The target is the CPBP family intramembrane glutamic endopeptidase of Staphylococcus aureus.

Target sequence: PPTLNEILIDEESEDAPYHIALLSTAIIPPITEEIICRGLIIRILFRNHLFLGFIVSSVFFALIHESDTLIGYLPYFYSGLIFGYTYLKTKRLEVPILIHFINNLLAI

Starting minibinder sequence: DDYDDDAFDDLFGDFYGDGPLSPEQEPVIQRSLALVQGFNNDFAEYETAVNNGQSPASVLASMAPQIQAHFDMAGDIIADLNDDDLFDDDDD

Co-folded model of the target and the binder:
Amino acid sequence: PPTLNEILIDEESEDAPYHIALLSTAIIPPITEEIICRGLIIRILFRNHLFLGFIVSSVFFALIHESDTLIGYLPYFYSGLIFGYTYLKTKRLEVPILIHFINNLLAI
Amino acid sequence: DDYDDDAFDDLFGDFYGDGPLSPEQEPVIQRSLALVQGFNNDFAEYETAVNNGQSPASVLASMAPQIQAHFDMAGDIIADLNDDDLFDDDDD
């Protein structure tokens, strides 16, 4: 259990919006989104059509984000292409996860 | 909406690839979907506890075993997804 000193130290550093944003934007989504978009879509579902999967996963990645305009989807689509390319080039899902994590961390 | 039905079929007509998923591929999909739900549940539990006034550090400490289990599961799924054996099936 936390001591009184630990509670007092945490008082000034407590920022619910940032640590919520860290988990909900920077930590969890890169893991789950890359597992789905690169692992499931490219690697398993389009396993015999990797270029098609590369495109489809990038479109899907863009569409799961919200935008009021079609042009607003382009940054997500472009990021999806980058993440997909790094997966296909390295064959390591950890690589797009890390890049995705860093990009999202810098955005919060 | 006849918005290019042939292009849609070309794009998604081979969606299932070489037919049904192999016995090795289906569990990876199921575990991946379960992991996504597991992480989403972890975040919802964390957010609810913090919104009810609990300290983030205390909540994370109490949730540490379940969160660690989900990260271990993610590592296993990632290793499976990186494994060339998933598409080096040479059943002649």

Every structure and every effect on binding described here is predicted by computation, and none has been measured.

Problem: The starting design is the first reference. Its loop residue L21 only grazes the target's I44 and R47. What does the change L21R do?

Solution: The variant ranks about level, so the reference stays. The arginine finds no lasting partner, and the binder's D18 and Q25 lose their contacts with target N48 and R47. Position 21 probably contributes little to the interface.

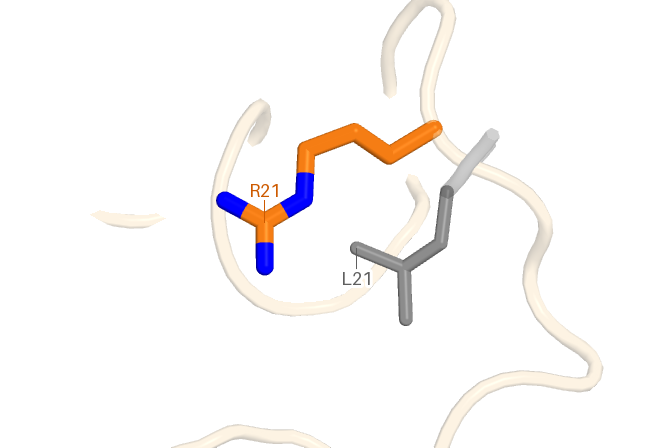
L21R, with the old binder laid onto the new pose, the old side chain gray and the new one orange; target residues, blue in other close-ups, are too distant to be drawn. Dashes in these pictures mark polar contacts in a single prediction; the description keeps to bonds found in a majority of the models.

Problem: Y46, in the binder's second helix, hydrogen-bonds to target H19 and lies against H19, I20 and L23. What happens when Y46F removes its hydroxyl?

Solution: The ranking hardly moves, and tyrosine is kept. F46 touches only I20, while binder F71 gains a contact with target I28. The hydrogen bond to H19 appears dispensable.

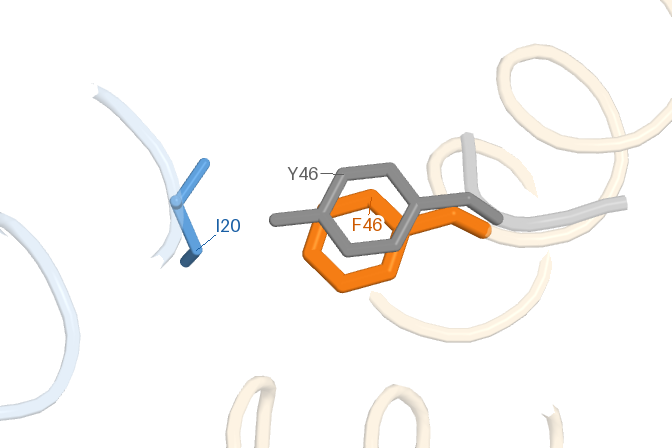
Y46F beside target I20, with the old binder laid onto the new pose.

Problem: Binder I29, also in the second helix, rests on target I44. How does I29L fare?

Solution: It ranks lower and is dropped. The leucine meets L40 instead of I44, and neighbouring binder V28 loses I44 too, although binder L21 picks it up. Leucine is as large as isoleucine but branches farther from the backbone, so shape is the likely difference.

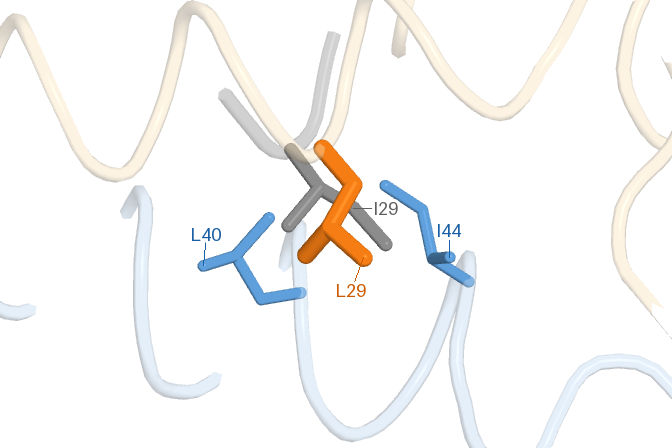
I29L with target L40 and I44.

Problem: In the binder's third helix, I77 sits against target I35. What comes of the same exchange here, I77L?

Solution: The design ranks lower, so I77 stays. L77 still reaches I35, but the pose shifts: binder I78 loses I35, and the backbone of binder L81 loses its hydrogen bond to target Y87. The altered branching may unsettle the way this helix is seated.

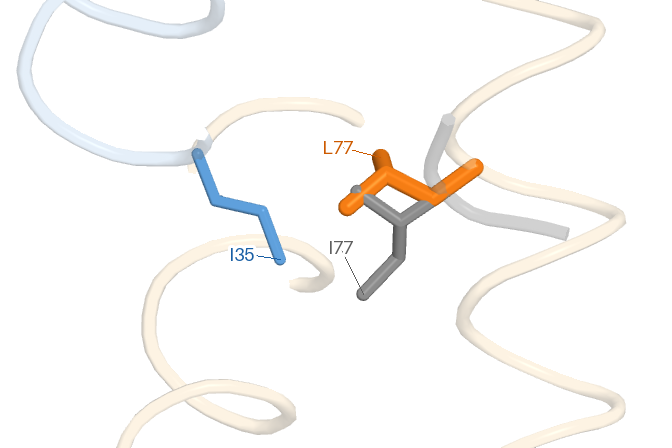
I77L next to target I35.

Problem: D84, in the binder's acidic tail, just brushes target R43. What follows when D84N removes its charge?

Solution: The rank is much the same, and the reference stands. N84 hydrogen-bonds to R43 in a shifted pose, while binder Y46 loses its hold on target H19. Gains and losses may cancel, and a new hydrogen bond need not improve predicted binding.

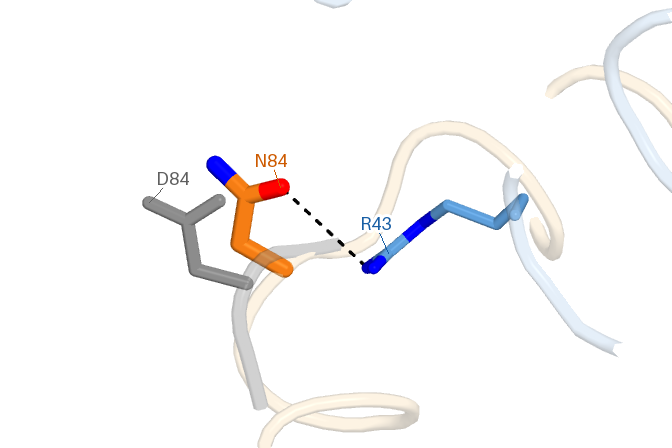
D84N with target R43.

Problem: Binder I78, in the third helix, nestles among the target's hydrophobic I35, L93 and I97. Where does I78L place the design?

Solution: Lower than the reference, which is retained. L78 keeps those partners and adds target E94, while binder F39 trades target I28 for I31. The contacts do not readily explain the drop, though leucine may fit the same patch less snugly.

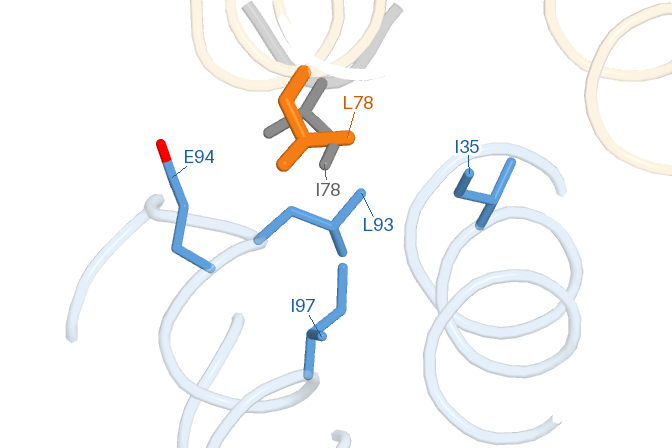
I78L among target I35, L93, E94 and I97.

Problem: F39, in the binder's second helix, lays its ring on target I28 and T32. What is the effect of F39H, which makes that ring smaller and more polar?

Solution: This step leaves the rank about where it was, and the change is not adopted. H39 keeps both partners. The pose shifts, bringing binder F8 against target L50, F51 and F54, while contacts with target R47 and N48 are lost. Histidine seems tolerated, although the new packing elsewhere could mask a cost.

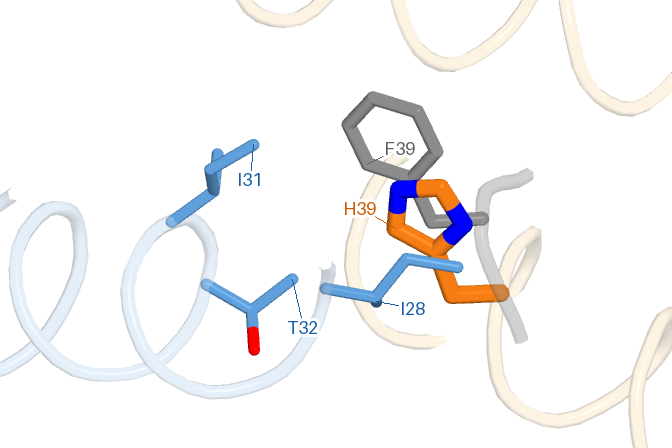
F39H with target I28, I31 and T32.

Problem: Near the end of the third helix, binder L81 touches target G39, I44 and L93, and its backbone hydrogen-bonds to target R43 and Y87. How does L81V compare?

Solution: Valine ranks lower and is set aside. It contacts G39, R43 and L93 but no longer reaches I44. The backbone hydrogen bonds disappear, as does the one from binder D83 to R43. A shorter side chain, and one less suited to a helix, probably seats this end of the binder less well.

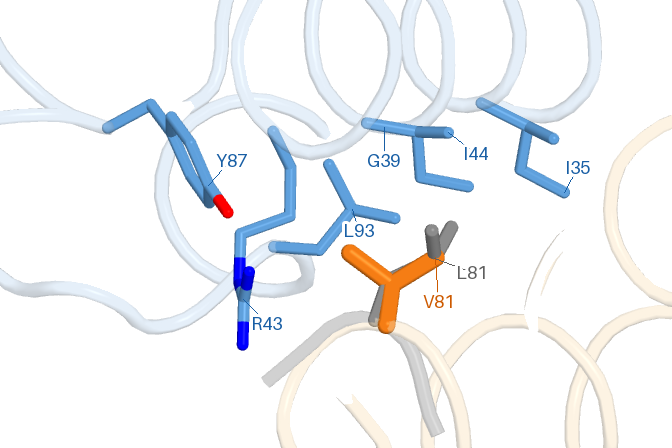
L81V surrounded by target I35, G39, R43, I44, Y87 and L93.

Problem: The small S32, in the binder's second helix, lies against target L40. What does lengthening it with S32Q bring?

Solution: A lower rank, so serine remains. Q32 touches target I35 and L40 and hydrogen-bonds to the backbone of I35 and G39. However, the pose shifts, and the binder loses hydrogen bonds to target N48 and Y87. Making room for glutamine may cost more than its new bonds return.

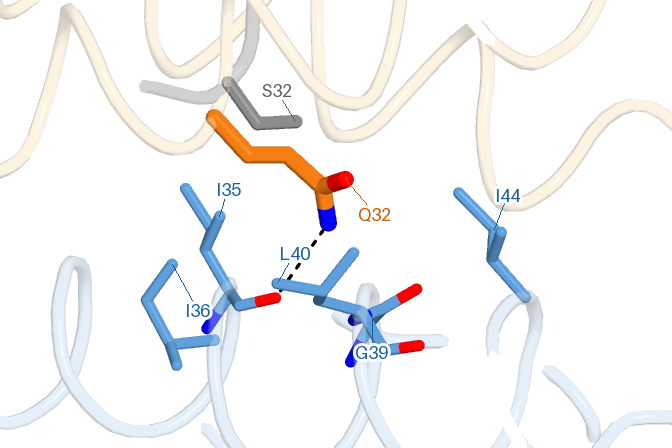
S32Q with target I35, I36, G39, L40 and I44.

Problem: I78M puts a flexible, unbranched side chain where the binder's isoleucine meets target I35, L93 and I97. How does it do?

Solution: Methionine ranks lower and is not kept. It touches the same residues, and the backbone of binder G19 even gains a hydrogen bond to target R47, so the contacts give no clear cause. Together with I78L, this suggests that the site prefers isoleucine's compact shape, branched close to the backbone.

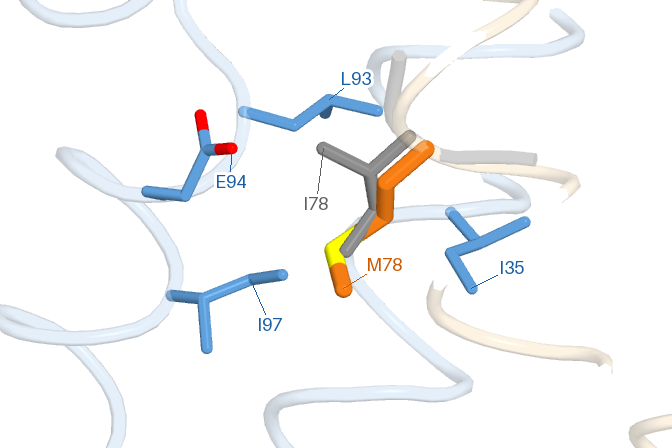
I78M among target I35, L93, E94 and I97.

Problem: P20, in the loop before the binder's second helix, makes only glancing contact with target R47. What happens with P20I?

Solution: The variant ranks lower, leaving proline in place. The isoleucine also only skims R47, but binder D18, Q25 and V28 lose contacts with target N48, R47 and I44, respectively. Proline restricts the backbone, so it may help by holding the loop in a shape that positions its neighbours.

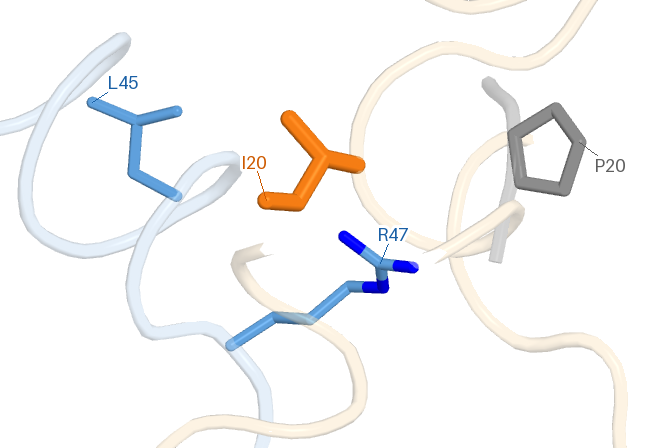
P20I near target L45 and R47, with the old binder laid onto the new pose.

Problem: Binder L81 meets target G39, I44 and L93 and makes backbone hydrogen bonds to target R43 and Y87. What is the result of L81P?

Solution: It ranks far lower and is discarded. The binder can no longer be placed reliably on the target, so no new contacts can be described. Proline lacks both leucine's reach and the amide hydrogen that a helix uses. As with valine, the likely trouble is poorer packing and backbone geometry, here more severe.

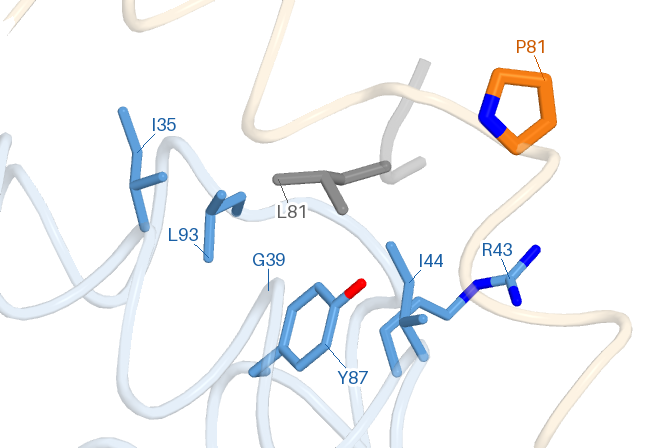
L81P laid onto the earlier design's pose, with target I35, G39, R43, I44, Y87 and L93.

Problem: F71, in the middle of the binder's third helix, covers target I27 and I31. How does the design respond to F71P?

Solution: With a far lower rank, and the reference is unchanged. The prediction yields no trustworthy arrangement of the complex. The change removes a large hydrophobic ring and probably kinks the helix, and this step cannot separate the two effects.

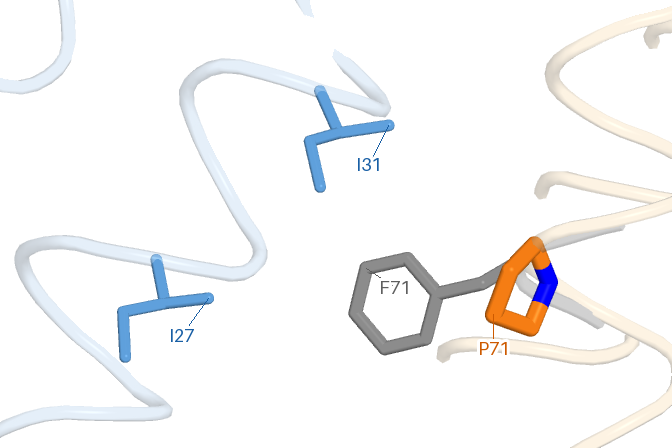
F71P with target I27 and I31.

Problem: E47, in the binder's second helix, sits at the edge of the interface, lightly touching target I20. What does E47N do?

Solution: The design ranks higher and becomes the reference. N47 has no steady partner, but the pose shifts and binder F71 extends onto target L23 and I28. Binder Y46 lets go of target H19, and binder Q25 of target R47. The benefit seems indirect: removing a charge beside a hydrophobic surface may let the helices settle more favorably.

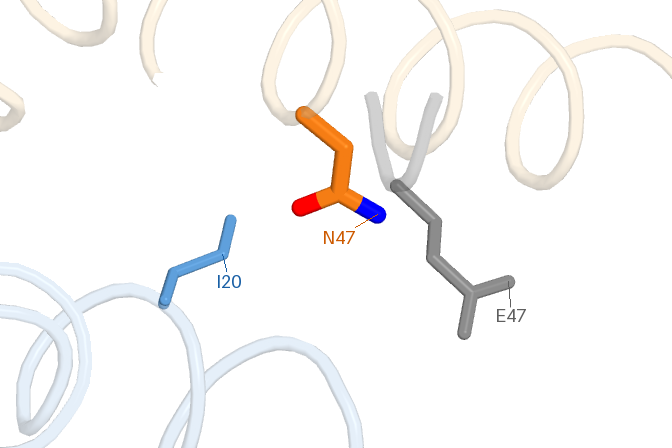
E47N near target I20.

Problem: With E47N carried forward, binder loop residue L21 still only grazes target I44 and R47. What if L21A trims it?

Solution: The two designs rank about equally, and leucine stays. A21 makes no lasting contact, the pose shifts, and binder V28 loses target I44. Since neither arginine nor alanine matters much here, this side chain probably bears little of the interface.

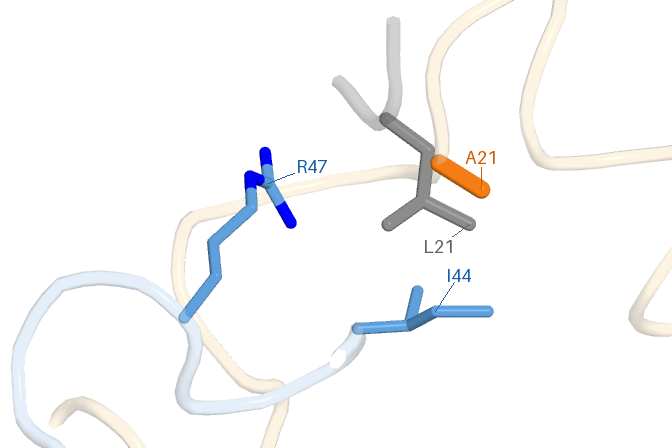
L21A with target I44 and R47.

Problem: In the reference, F87 of the binder's tail leans on target R43 and I44. What comes of adding a hydroxyl with F87Y?

Solution: This change ranks higher, making E47N+F87Y the reference. The binder's Y87 keeps R43 but not I44. Elsewhere, binder F15 gains target F46 and binder I29 gains target L40, while binder V28 and I78 lose target I44 and E94, respectively. A more polar ring may suit a place beside arginine, but no hydrogen bond from the hydroxyl to the target appears, and the cause is uncertain.

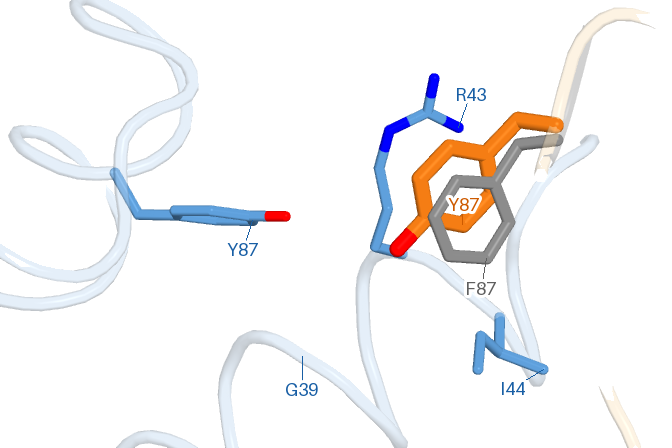
The binder's F87Y with the target's G39, R43, I44 and Y87.

Problem: L11, in the binder's first helix, has no steady contact with the target. How does L11I compare with the reference?

Solution: Its rank is essentially unchanged, and it is not carried forward. I11 merely brushes target H49. Exchanging leucine and isoleucine presumably matters less here than at binder positions 29, 77 and 78 because this side chain is not fitted against the target.

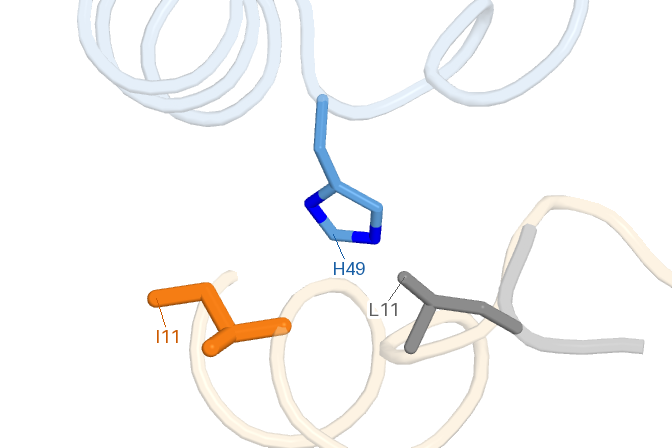
L11I near target H49, with the old binder laid onto the new pose.

Problem: D91, near the tip of the binder's tail, has no regular partner on the target. What does reversing its charge with D91K do?

Solution: The variant ranks alongside the reference, which stays. K91 finds no partner either, so the charge at this position probably has little bearing on the interface.

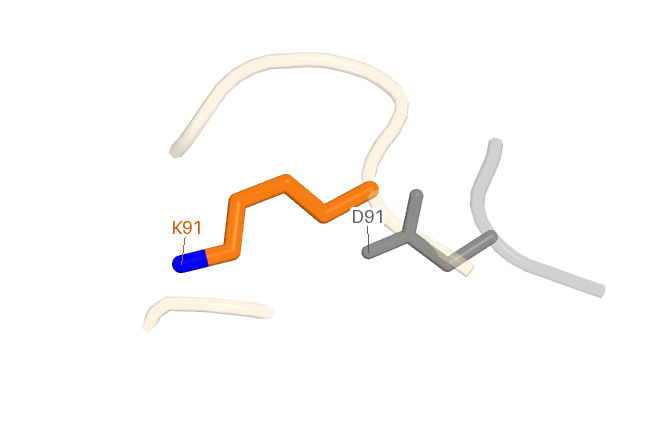
D91K, with the old binder laid onto the new pose and no target residue close enough to be drawn.

The best design overall is E47N+F87Y. It ranks far higher than the starting design, and its interface is predicted with confidence.

Final sequence: DDYDDDAFDDLFGDFYGDGPLSPEQEPVIQRSLALVQGFNNDFAEYNTAVNNGQSPASVLASMAPQIQAHFDMAGDIIADLNDDDLYDDDDD

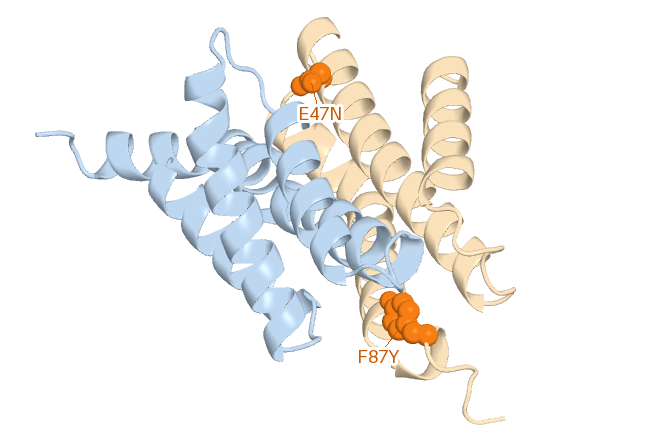
The whole final complex, with the target pale blue, the binder pale orange and the side chains changed by E47N+F87Y as orange spheres.

The predictions favor a binder that lays hydrophobic side chains from two helices along the target's largely hydrophobic helical face. At one end, the binder's aromatic F39, F43, Y46 and F71 cover target I20, L23, S24, I27, I28, I31 and T32. Histidine is tolerated at 39 and phenylalanine at 46. Farther along, binder V36 meets target T32 and I36, and shape matters at the positions beyond it. Isoleucine is preferred at 29, against target L40 and I44, and at 77 and 78, around target I35, L93 and I97. Position 81 does best with leucine's reach, and position 32 does better with small serine than with glutamine.

Polar contacts lie around this core: binder D18 hydrogen-bonds to target N48, and binder N82 to target E94 and the backbone of L93. Both gains come at the margins, where the predictions favor neutral asparagine over glutamate at binder position 47, near target I20, and tyrosine at binder position 87, against target R43.

The predictions disfavor proline at 71 or 81 in the third helix, replacing the loop's P20 with isoleucine, and treating similar hydrophobic residues as interchangeable in the core. The changes tried at loosely engaged binder positions 11, 21, 84 and 91 make little difference, and extra hydrogen bonds alone are no assurance of stronger predicted binding.